Mutating an antibody Fv against a DUF4142 protein

The target is a DUF4142 domain-containing protein from Bradyrhizobium: MDRAMHVQHLEEAERHIAQGEGHIVEQEDRIANLARDGHDTTEARKLLDNFYATQMLHIQHRDRIREELEQ

The starting binder is an antibody Fv: VH: EVQLVQSGAEVKKPGASVKVSCKASGYDVTRSDLHWVRQAPGQGLEWIGGINPKDGETYYRRKFQGRVTMTADTSTSTVYMELSSLRSEDTAVYYCARVWHFLTTGIKVFVYWGQGTLVTVSS VL: DVQVTQSPSSLSASVGDRVTITCRSSQSLINDYGHNALSWYLHKPGKAPQLLIYDASTRVSGVPDRFSGSGSGTDFTLTISSLQPEDFATYYCLQDLDNVFTFGQGTKVEIK

Structure prediction before any mutation:
Amino acid sequence: MDRAMHVQHLEEAERHIAQGEGHIVEQEDRIANLARDGHDTTEARKLLDNFYATQMLHIQHRDRIREELEQ
Amino acid sequence: EVQLVQSGAEVKKPGASVKVSCKASGYDVTRSDLHWVRQAPGQGLEWIGGINPKDGETYYRRKFQGRVTMTADTSTSTVYMELSSLRSEDTAVYYCARVWHFLTTGIKVFVYWGQGTLVTVSS
Amino acid sequence: DVQVTQSPSSLSASVGDRVTITCRSSQSLINDYGHNALSWYLHKPGKAPQLLIYDASTRVSGVPDRFSGSGSGTDFTLTISSLQPEDFATYYCLQDLDNVFTFGQGTKVEIK
Repeated sequence: MDRAMHVQHLEEAERHIAQGEGHIVEQEDRIANLARDGHDTTEARKLLDNFYATQMLHIQHRDRIREELEQ
Repeated sequence: EVQLVQSGAEVKKPGASVKVSCKASGYDVTRSDLHWVRQAPGQGLEWIGGINPKDGETYYRRKFQGRVTMTADTSTSTVYMELSSLRSEDTAVYYCARVWHFLTTGIKVFVYWGQGTLVTVSS
Repeated sequence: DVQVTQSPSSLSASVGDRVTITCRSSQSLINDYGHNALSWYLHKPGKAPQLLIYDASTRVSGVPDRFSGSGSGTDFTLTISSLQPEDFATYYCLQDLDNVFTFGQGTKVEIK
């Protein structure tokens, strides 16, 4: 894979991380709103944990691409 | 870009203090804890402590209690670690890292790491 | 303080070997949620540590299947079923009980 393609993949990985941060923020705000209104937060907290797990995948993928570019 | 950027390398004499900064970008620094981990030459990873940037609550490893102070400036999205009464054995690379808490399992993990800051303590 | 002791401190192995690293805690790492507050990290010089396994046995998505974690309570094992050249690194267990963390001493895996 040439350098130009690795740079494109890095840019895509950064976009996925930014989207994941946005999903996490939205879900955190949803949990806070549910809690303020006295609603159950159990399922919302499970979804947030899934967003964390997905975001870890995106970060590790981005870091792998960065390492390849530095070689 | 979501990242943690640390201040540059420092050279200090024994007895001095050092203050290392860690700037968060691409996310709201108040939404997760930032922790500090160091590695001395030829040694393993060593956790120092952490801070909740939202309320300033800190947790220090007992070994560092009394010598370490962690603070946060949310207006600049920056946390700081200050280590005082430096000794030669404090020579290390110091990392900041973002910690996530899994809310259904209580598990905590380090997911984002700064680039590291070399602190050298020498006469 | 919770202490974690990792064994061995170093080892040499050939590509294709099965490698086993153990981590023993001074107290149970089962947290208030009933989960094991123990994770495994891979660390190469000049790079950030990489999370491999959390909750004792849950592999991070994208981590190769040759990495597996097992154990509960006080005794934990990281196994690499068929060592590859890229697995040459130092491995750490990390306890996350309560609001503190403790790294094991590390296990340096060297390829023959």

The site is helical. Target Tyr52, Met56 and Leu57 offer nonpolar surface, while target Glu21, Arg45 and Asp49 supply charge. The heavy chain (HC) meets it largely through CDR-H3, and the light chain (LC) through CDR-L2 and framework residues. Numbering is sequential along each chain. All structures and outcomes here come from computed predictions, not from measurement.

The first variant puts valine in place of HC Ile107 and is predicted to bind more tightly. Neither side chain keeps a lasting contact with the target from this CDR-H3 position, so the contacts do not explain the gain. Val107 is carried forward.

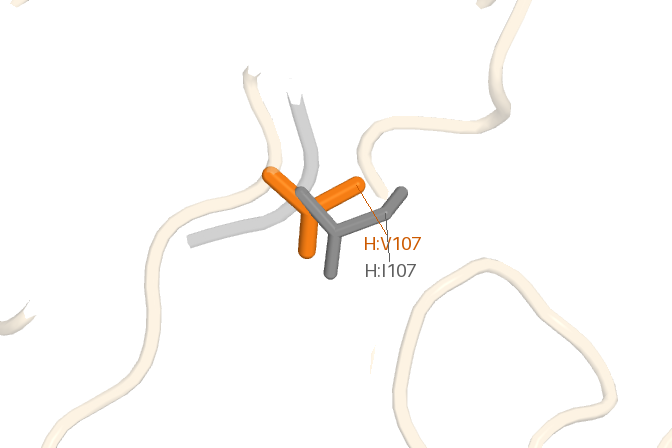
Valine in place of HC Ile107, with the old side chain gray and the new one orange; target residues, blue in close-ups, are too distant to appear here. Throughout, dashed lines are the polar contacts of just the one model drawn; the text goes by what most predictions agree on, which may be fewer bonds.

Asparagine in place of HC Gly26, with isoleucine in place of HC Leu103, comes out behind the best design so far in the prediction. In CDR-H1, Asn26 loses glycine's faint contact with target Glu21. In CDR-H3, Ile103 still lies against target Arg45 and Leu48 and keeps the backbone hydrogen bond to Asp49. Neither mutation is clearly responsible.

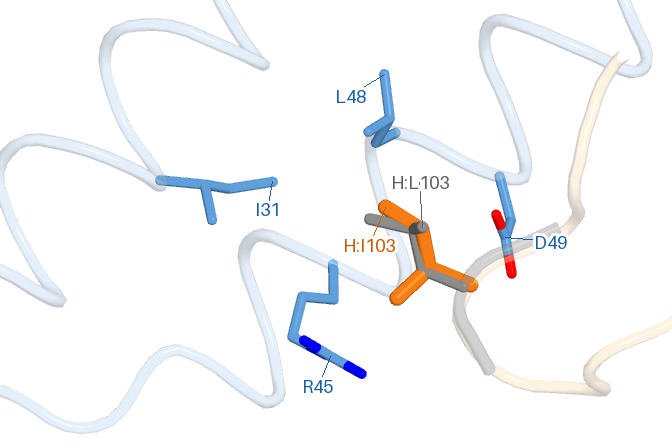
Isoleucine in place of HC Leu103, near target Arg45, Leu48 and Asp49.

With proline in place of HC Trp100, predicted binding is reduced. The CDR-H3 tryptophan spans target Ile24, Tyr52, Gln55 and Met56, whereas proline reaches only Tyr52. LC Leu51 picks up contact with target Met56, but this apparently cannot replace the aromatic ring.

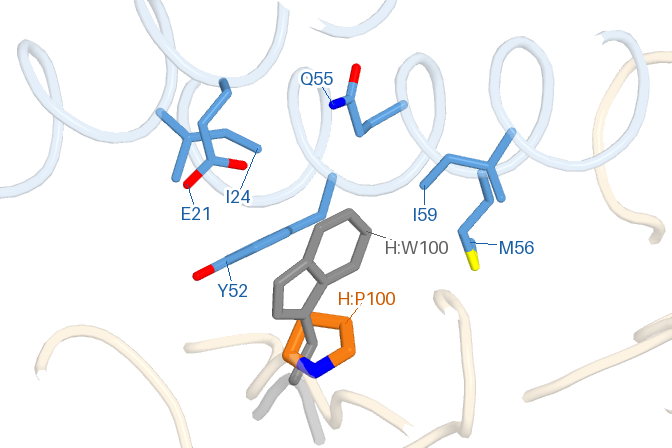
Proline in place of HC Trp100, near target Ile24, Tyr52, Gln55 and Met56.

Valine in place of HC Phe102, also in CDR-H3, is predicted to diminish binding. The shorter side chain keeps target Tyr52 but gives up Asp49 and Met56. HC Leu103 and Thr104 lose some contacts too, which suggests that the ring helps seat this stretch of the loop.

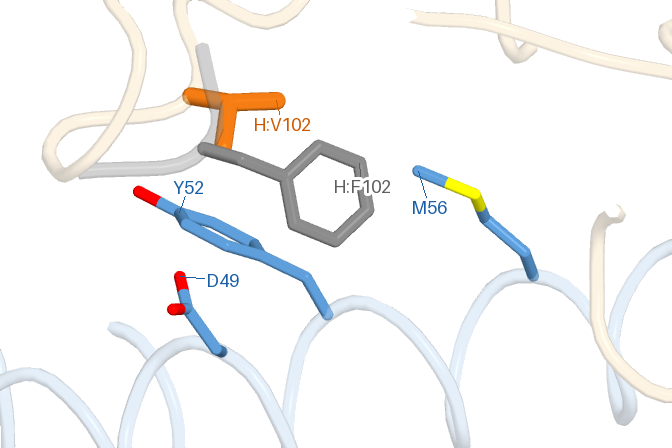
Valine in place of HC Phe102, beside target Asp49, Tyr52 and Met56.

A CDR-L2 variant with histidine in place of LC Val60 and asparagine in place of LC Ser61 is inferior by the score. Glancing contacts become closer ones: His60 rests on target Met56, and Asn61 meets target Leu57 and hydrogen-bonds to the backbone of target Ala53. However, LC Leu51 loses its backbone hydrogen bond to target Gln60, which may outweigh these gains.

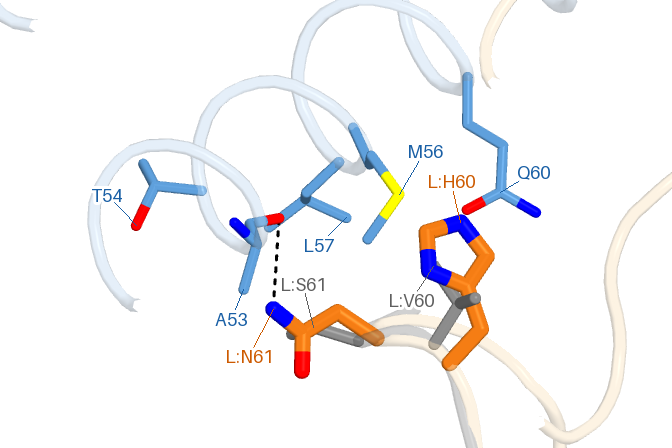
Histidine and asparagine in place of LC Val60 and Ser61, near target Ala53, Met56, Leu57 and Gln60.

With lysine in place of HC Thr104, the Fv is predicted to bind much more weakly. This CDR-H3 threonine fits against target Arg45, Lys46 and Asp49, hydrogen-bonding to Asp49 through both backbone and side chain. Lysine retains only the backbone bond and the Lys46 contact. Losing the hydroxyl probably matters, and a positive charge may sit poorly among basic neighbors.

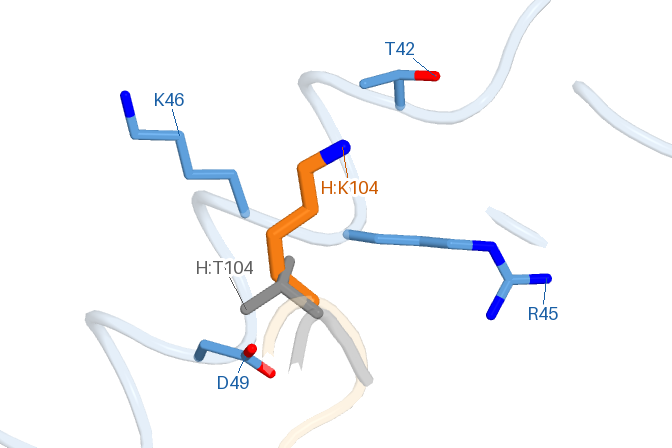
Lysine in place of HC Thr104, beside target Arg45, Lys46 and Asp49.

Tyrosine in place of HC Gly26, together with arginine in place of HC Tyr112, comes out far behind in the prediction. Gly26 only grazes target Glu21, while Tyr112, in CDR-H3, lies against target Ile17 and Ile59 and hydrogen-bonds to Glu21 and Gln55. The variant cannot be placed reliably on the target, so its contacts are unknown.

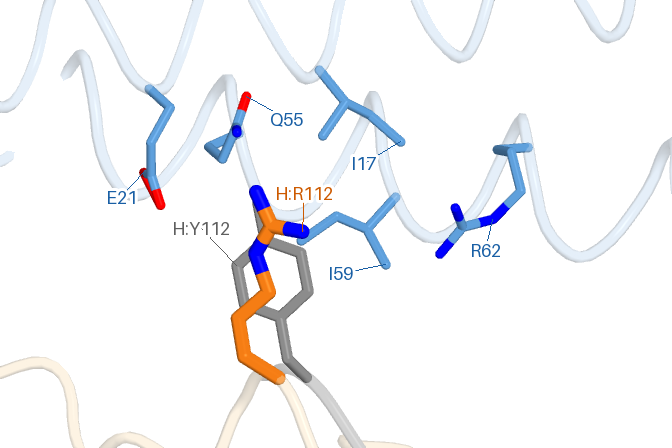
Arginine in place of HC Tyr112, with target Ile17, Glu21, Gln55 and Ile59.

Glutamine in place of HC Thr104 and isoleucine in place of LC Tyr54 greatly reduce predicted binding. Glutamine, though polar, lacks threonine's side-chain hydrogen bond to target Asp49 and its contact with Arg45. In the LC framework, Ile54 no longer reaches target Met56. Either loss could contribute.

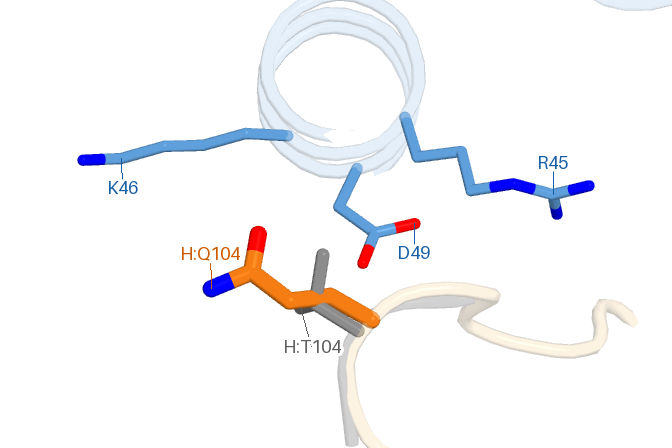
Glutamine in place of HC Thr104, beside target Arg45, Lys46 and Asp49.

Glycine in place of HC Ser32, paired with isoleucine in place of LC Ser61, is predicted to boost binding. Position 32, in CDR-H1, has no persistent target contact before or after. Ser61 merely brushes target Leu57 and Gln60, whereas Ile61 settles against the nonpolar target residues Ala53 and Leu57. LC Gln50 also gains a hydrogen bond to target Gln60. This variant alone cannot divide the credit, and both mutations are kept.

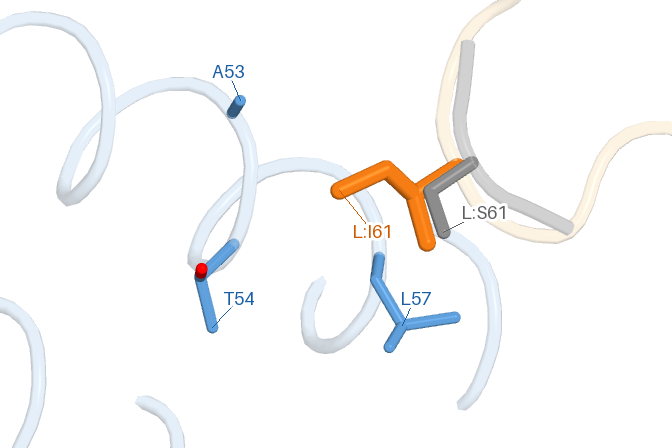
Isoleucine in place of LC Ser61, beside target Ala53, Thr54 and Leu57.

Tyrosine in place of LC Val60 is far inferior by the score. In the best design so far, valine rests on target Met56. A bulky ring may not fit there, but the modelled complex is too uncertain to confirm this.

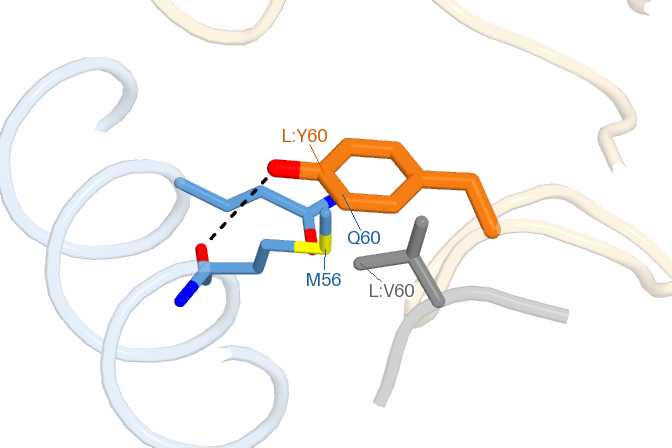
Tyrosine in place of LC Val60, with target Met56 and Gln60.

Restoring serine in place of LC Ile61 reduces predicted binding. Serine touches target Leu57 but not Ala53, and LC Gln50 loses its hold on target Gln60. Because HC Gly32 remains, this comparison isolates a benefit of isoleucine, plausibly its fuller cover of nonpolar surface. Ile61 stays.

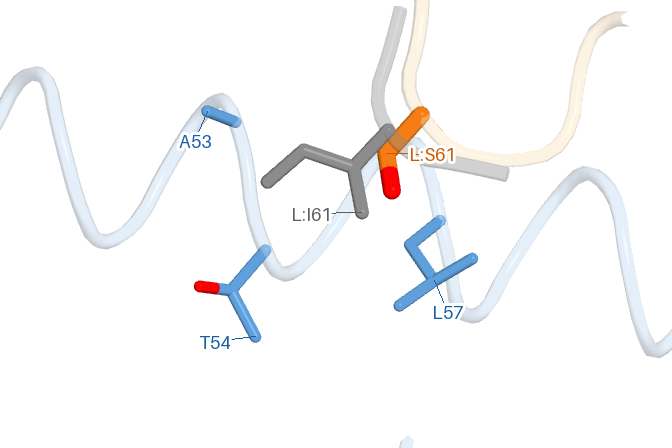
Serine in place of LC Ile61, beside target Ala53, Thr54 and Leu57.

A variant whose only mutation is tyrosine in place of HC Gly26 is predicted to bind more weakly. The light touch on target Glu21 disappears, and the ring finds no partner. Glycine may allow a backbone shape that other residues resist. The larger drop when this mutation accompanies HC Arg112 suggests that losing Tyr112 has its own cost.

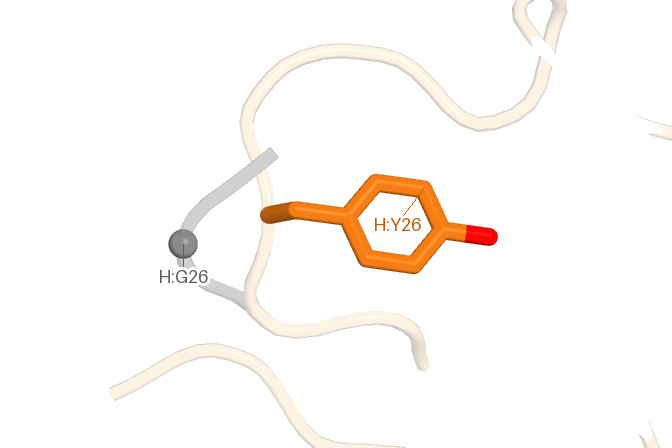
Tyrosine in place of HC Gly26, with no target residue near enough to draw.

With tyrosine in place of HC Arg98 and glutamine in place of HC Leu103, predicted binding falls sharply. The CDR-H3 salt bridge from Arg98 to target Glu21 vanishes, as does that from HC Arg31 to target Asp29. Gln103 keeps leucine's contacts and adds a hydrogen bond to target Arg45. Lost charge pairing is a plausible cause, although the two mutations are not separated.

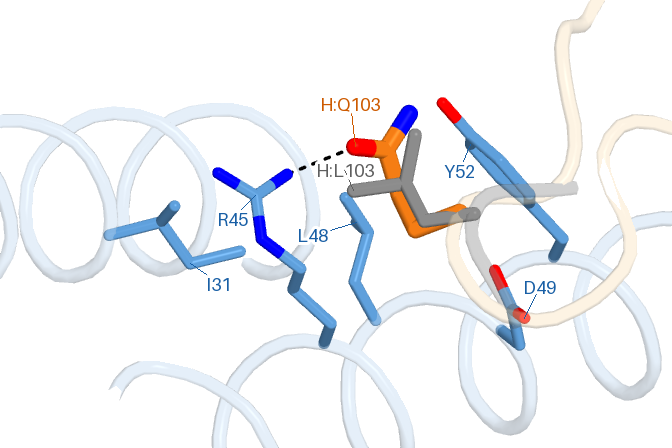
Glutamine in place of HC Leu103, near target Arg45, Leu48 and Asp49.

Tyrosine in place of HC Phe110 comes out behind in the prediction. Neither ring engages the target steadily from this CDR-H3 position. HC Trp100 and Val111 gain contact with target Ile59, while LC Gln50 parts from target Gln60, so the added hydroxyl may act indirectly by shifting the chains.

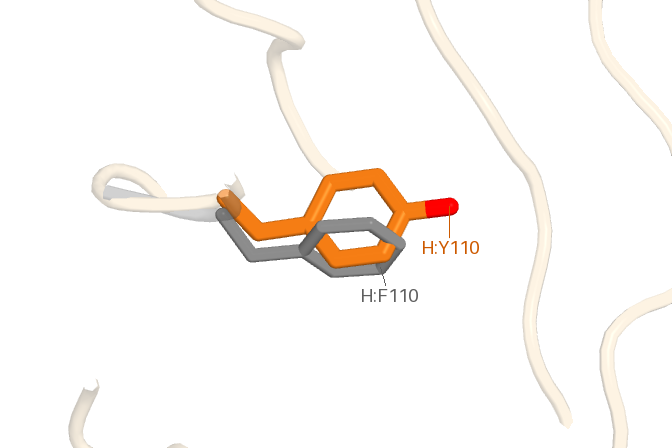
Tyrosine in place of HC Phe110, with no target residue near enough to draw.

Asparagine in place of HC Thr104 is predicted to diminish binding greatly. It contacts and hydrogen-bonds to target Arg45 but abandons Lys46 and Asp49, and LC Gln50 loses its bond to target Gln60. Lysine, glutamine and asparagine all miss threonine's side-chain bond to target Asp49, a likely common reason for their poor showing.

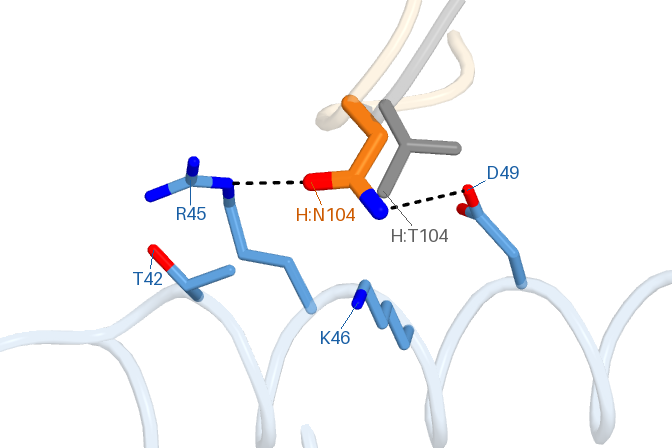
Asparagine in place of HC Thr104, beside target Arg45, Lys46 and Asp49.

With phenylalanine in place of HC Trp100, predicted binding is improved. The smaller ring gives up target Ile24 but, unlike proline, keeps Gln55 and Met56 as well as Tyr52. In the framework, HC Val2 gains contact with target Ala18, and HC Gln3 hydrogen-bonds to target Arg66. A compact aromatic ring may let the Fv settle more closely, and Phe100 is kept.

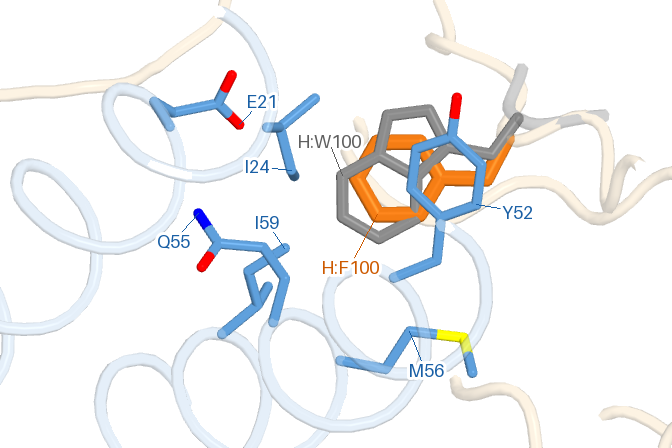
Phenylalanine in place of HC Trp100, near target Ile24, Tyr52, Gln55 and Met56.

The best design overall carries HC Gly32, Phe100 and Val107 with LC Ile61, and is predicted to bind much more tightly than the starting Fv: VH: EVQLVQSGAEVKKPGASVKVSCKASGYDVTRGDLHWVRQAPGQGLEWIGGINPKDGETYYRRKFQGRVTMTADTSTSTVYMELSSLRSEDTAVYYCARVFHFLTTGVKVFVYWGQGTLVTVSS VL: DVQVTQSPSSLSASVGDRVTITCRSSQSLINDYGHNALSWYLHKPGKAPQLLIYDASTRVIGVPDRFSGSGSGTDFTLTISSLQPEDFATYYCLQDLDNVFTFGQGTKVEIK

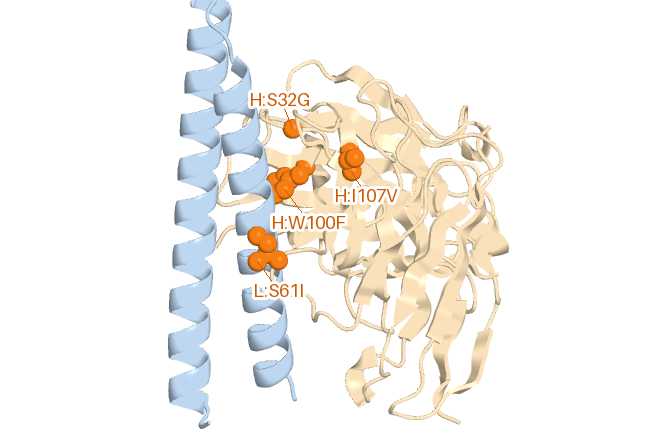
The final complex, with the target pale blue, the binder pale orange and the mutated side chains as orange spheres.

Against this target, the predictions favor aromatic rings at HC 100 and 102 over target Tyr52 and Met56, with phenylalanine the best tried at each. They favor threonine at HC 104 to hydrogen-bond with target Asp49, and nonpolar isoleucine at LC 61 against target Ala53 and Leu57. Compact valine suits LC 60, beside target Met56. Paired mutations give less direct support for keeping HC Arg98 and Tyr112 as partners of target Glu21, HC Leu103 against target Leu48, and LC Tyr54 against target Met56.

The predictions disfavor small nonaromatic residues at HC 100 and 102, lysine or amides at HC 104, and bulky rings at LC 60. They also argue for leaving HC Gly26 and Phe110 alone, although these make little or no contact. A new hydrogen bond is no assurance of better predicted binding when established ones to target Asp49 or Gln60 are lost.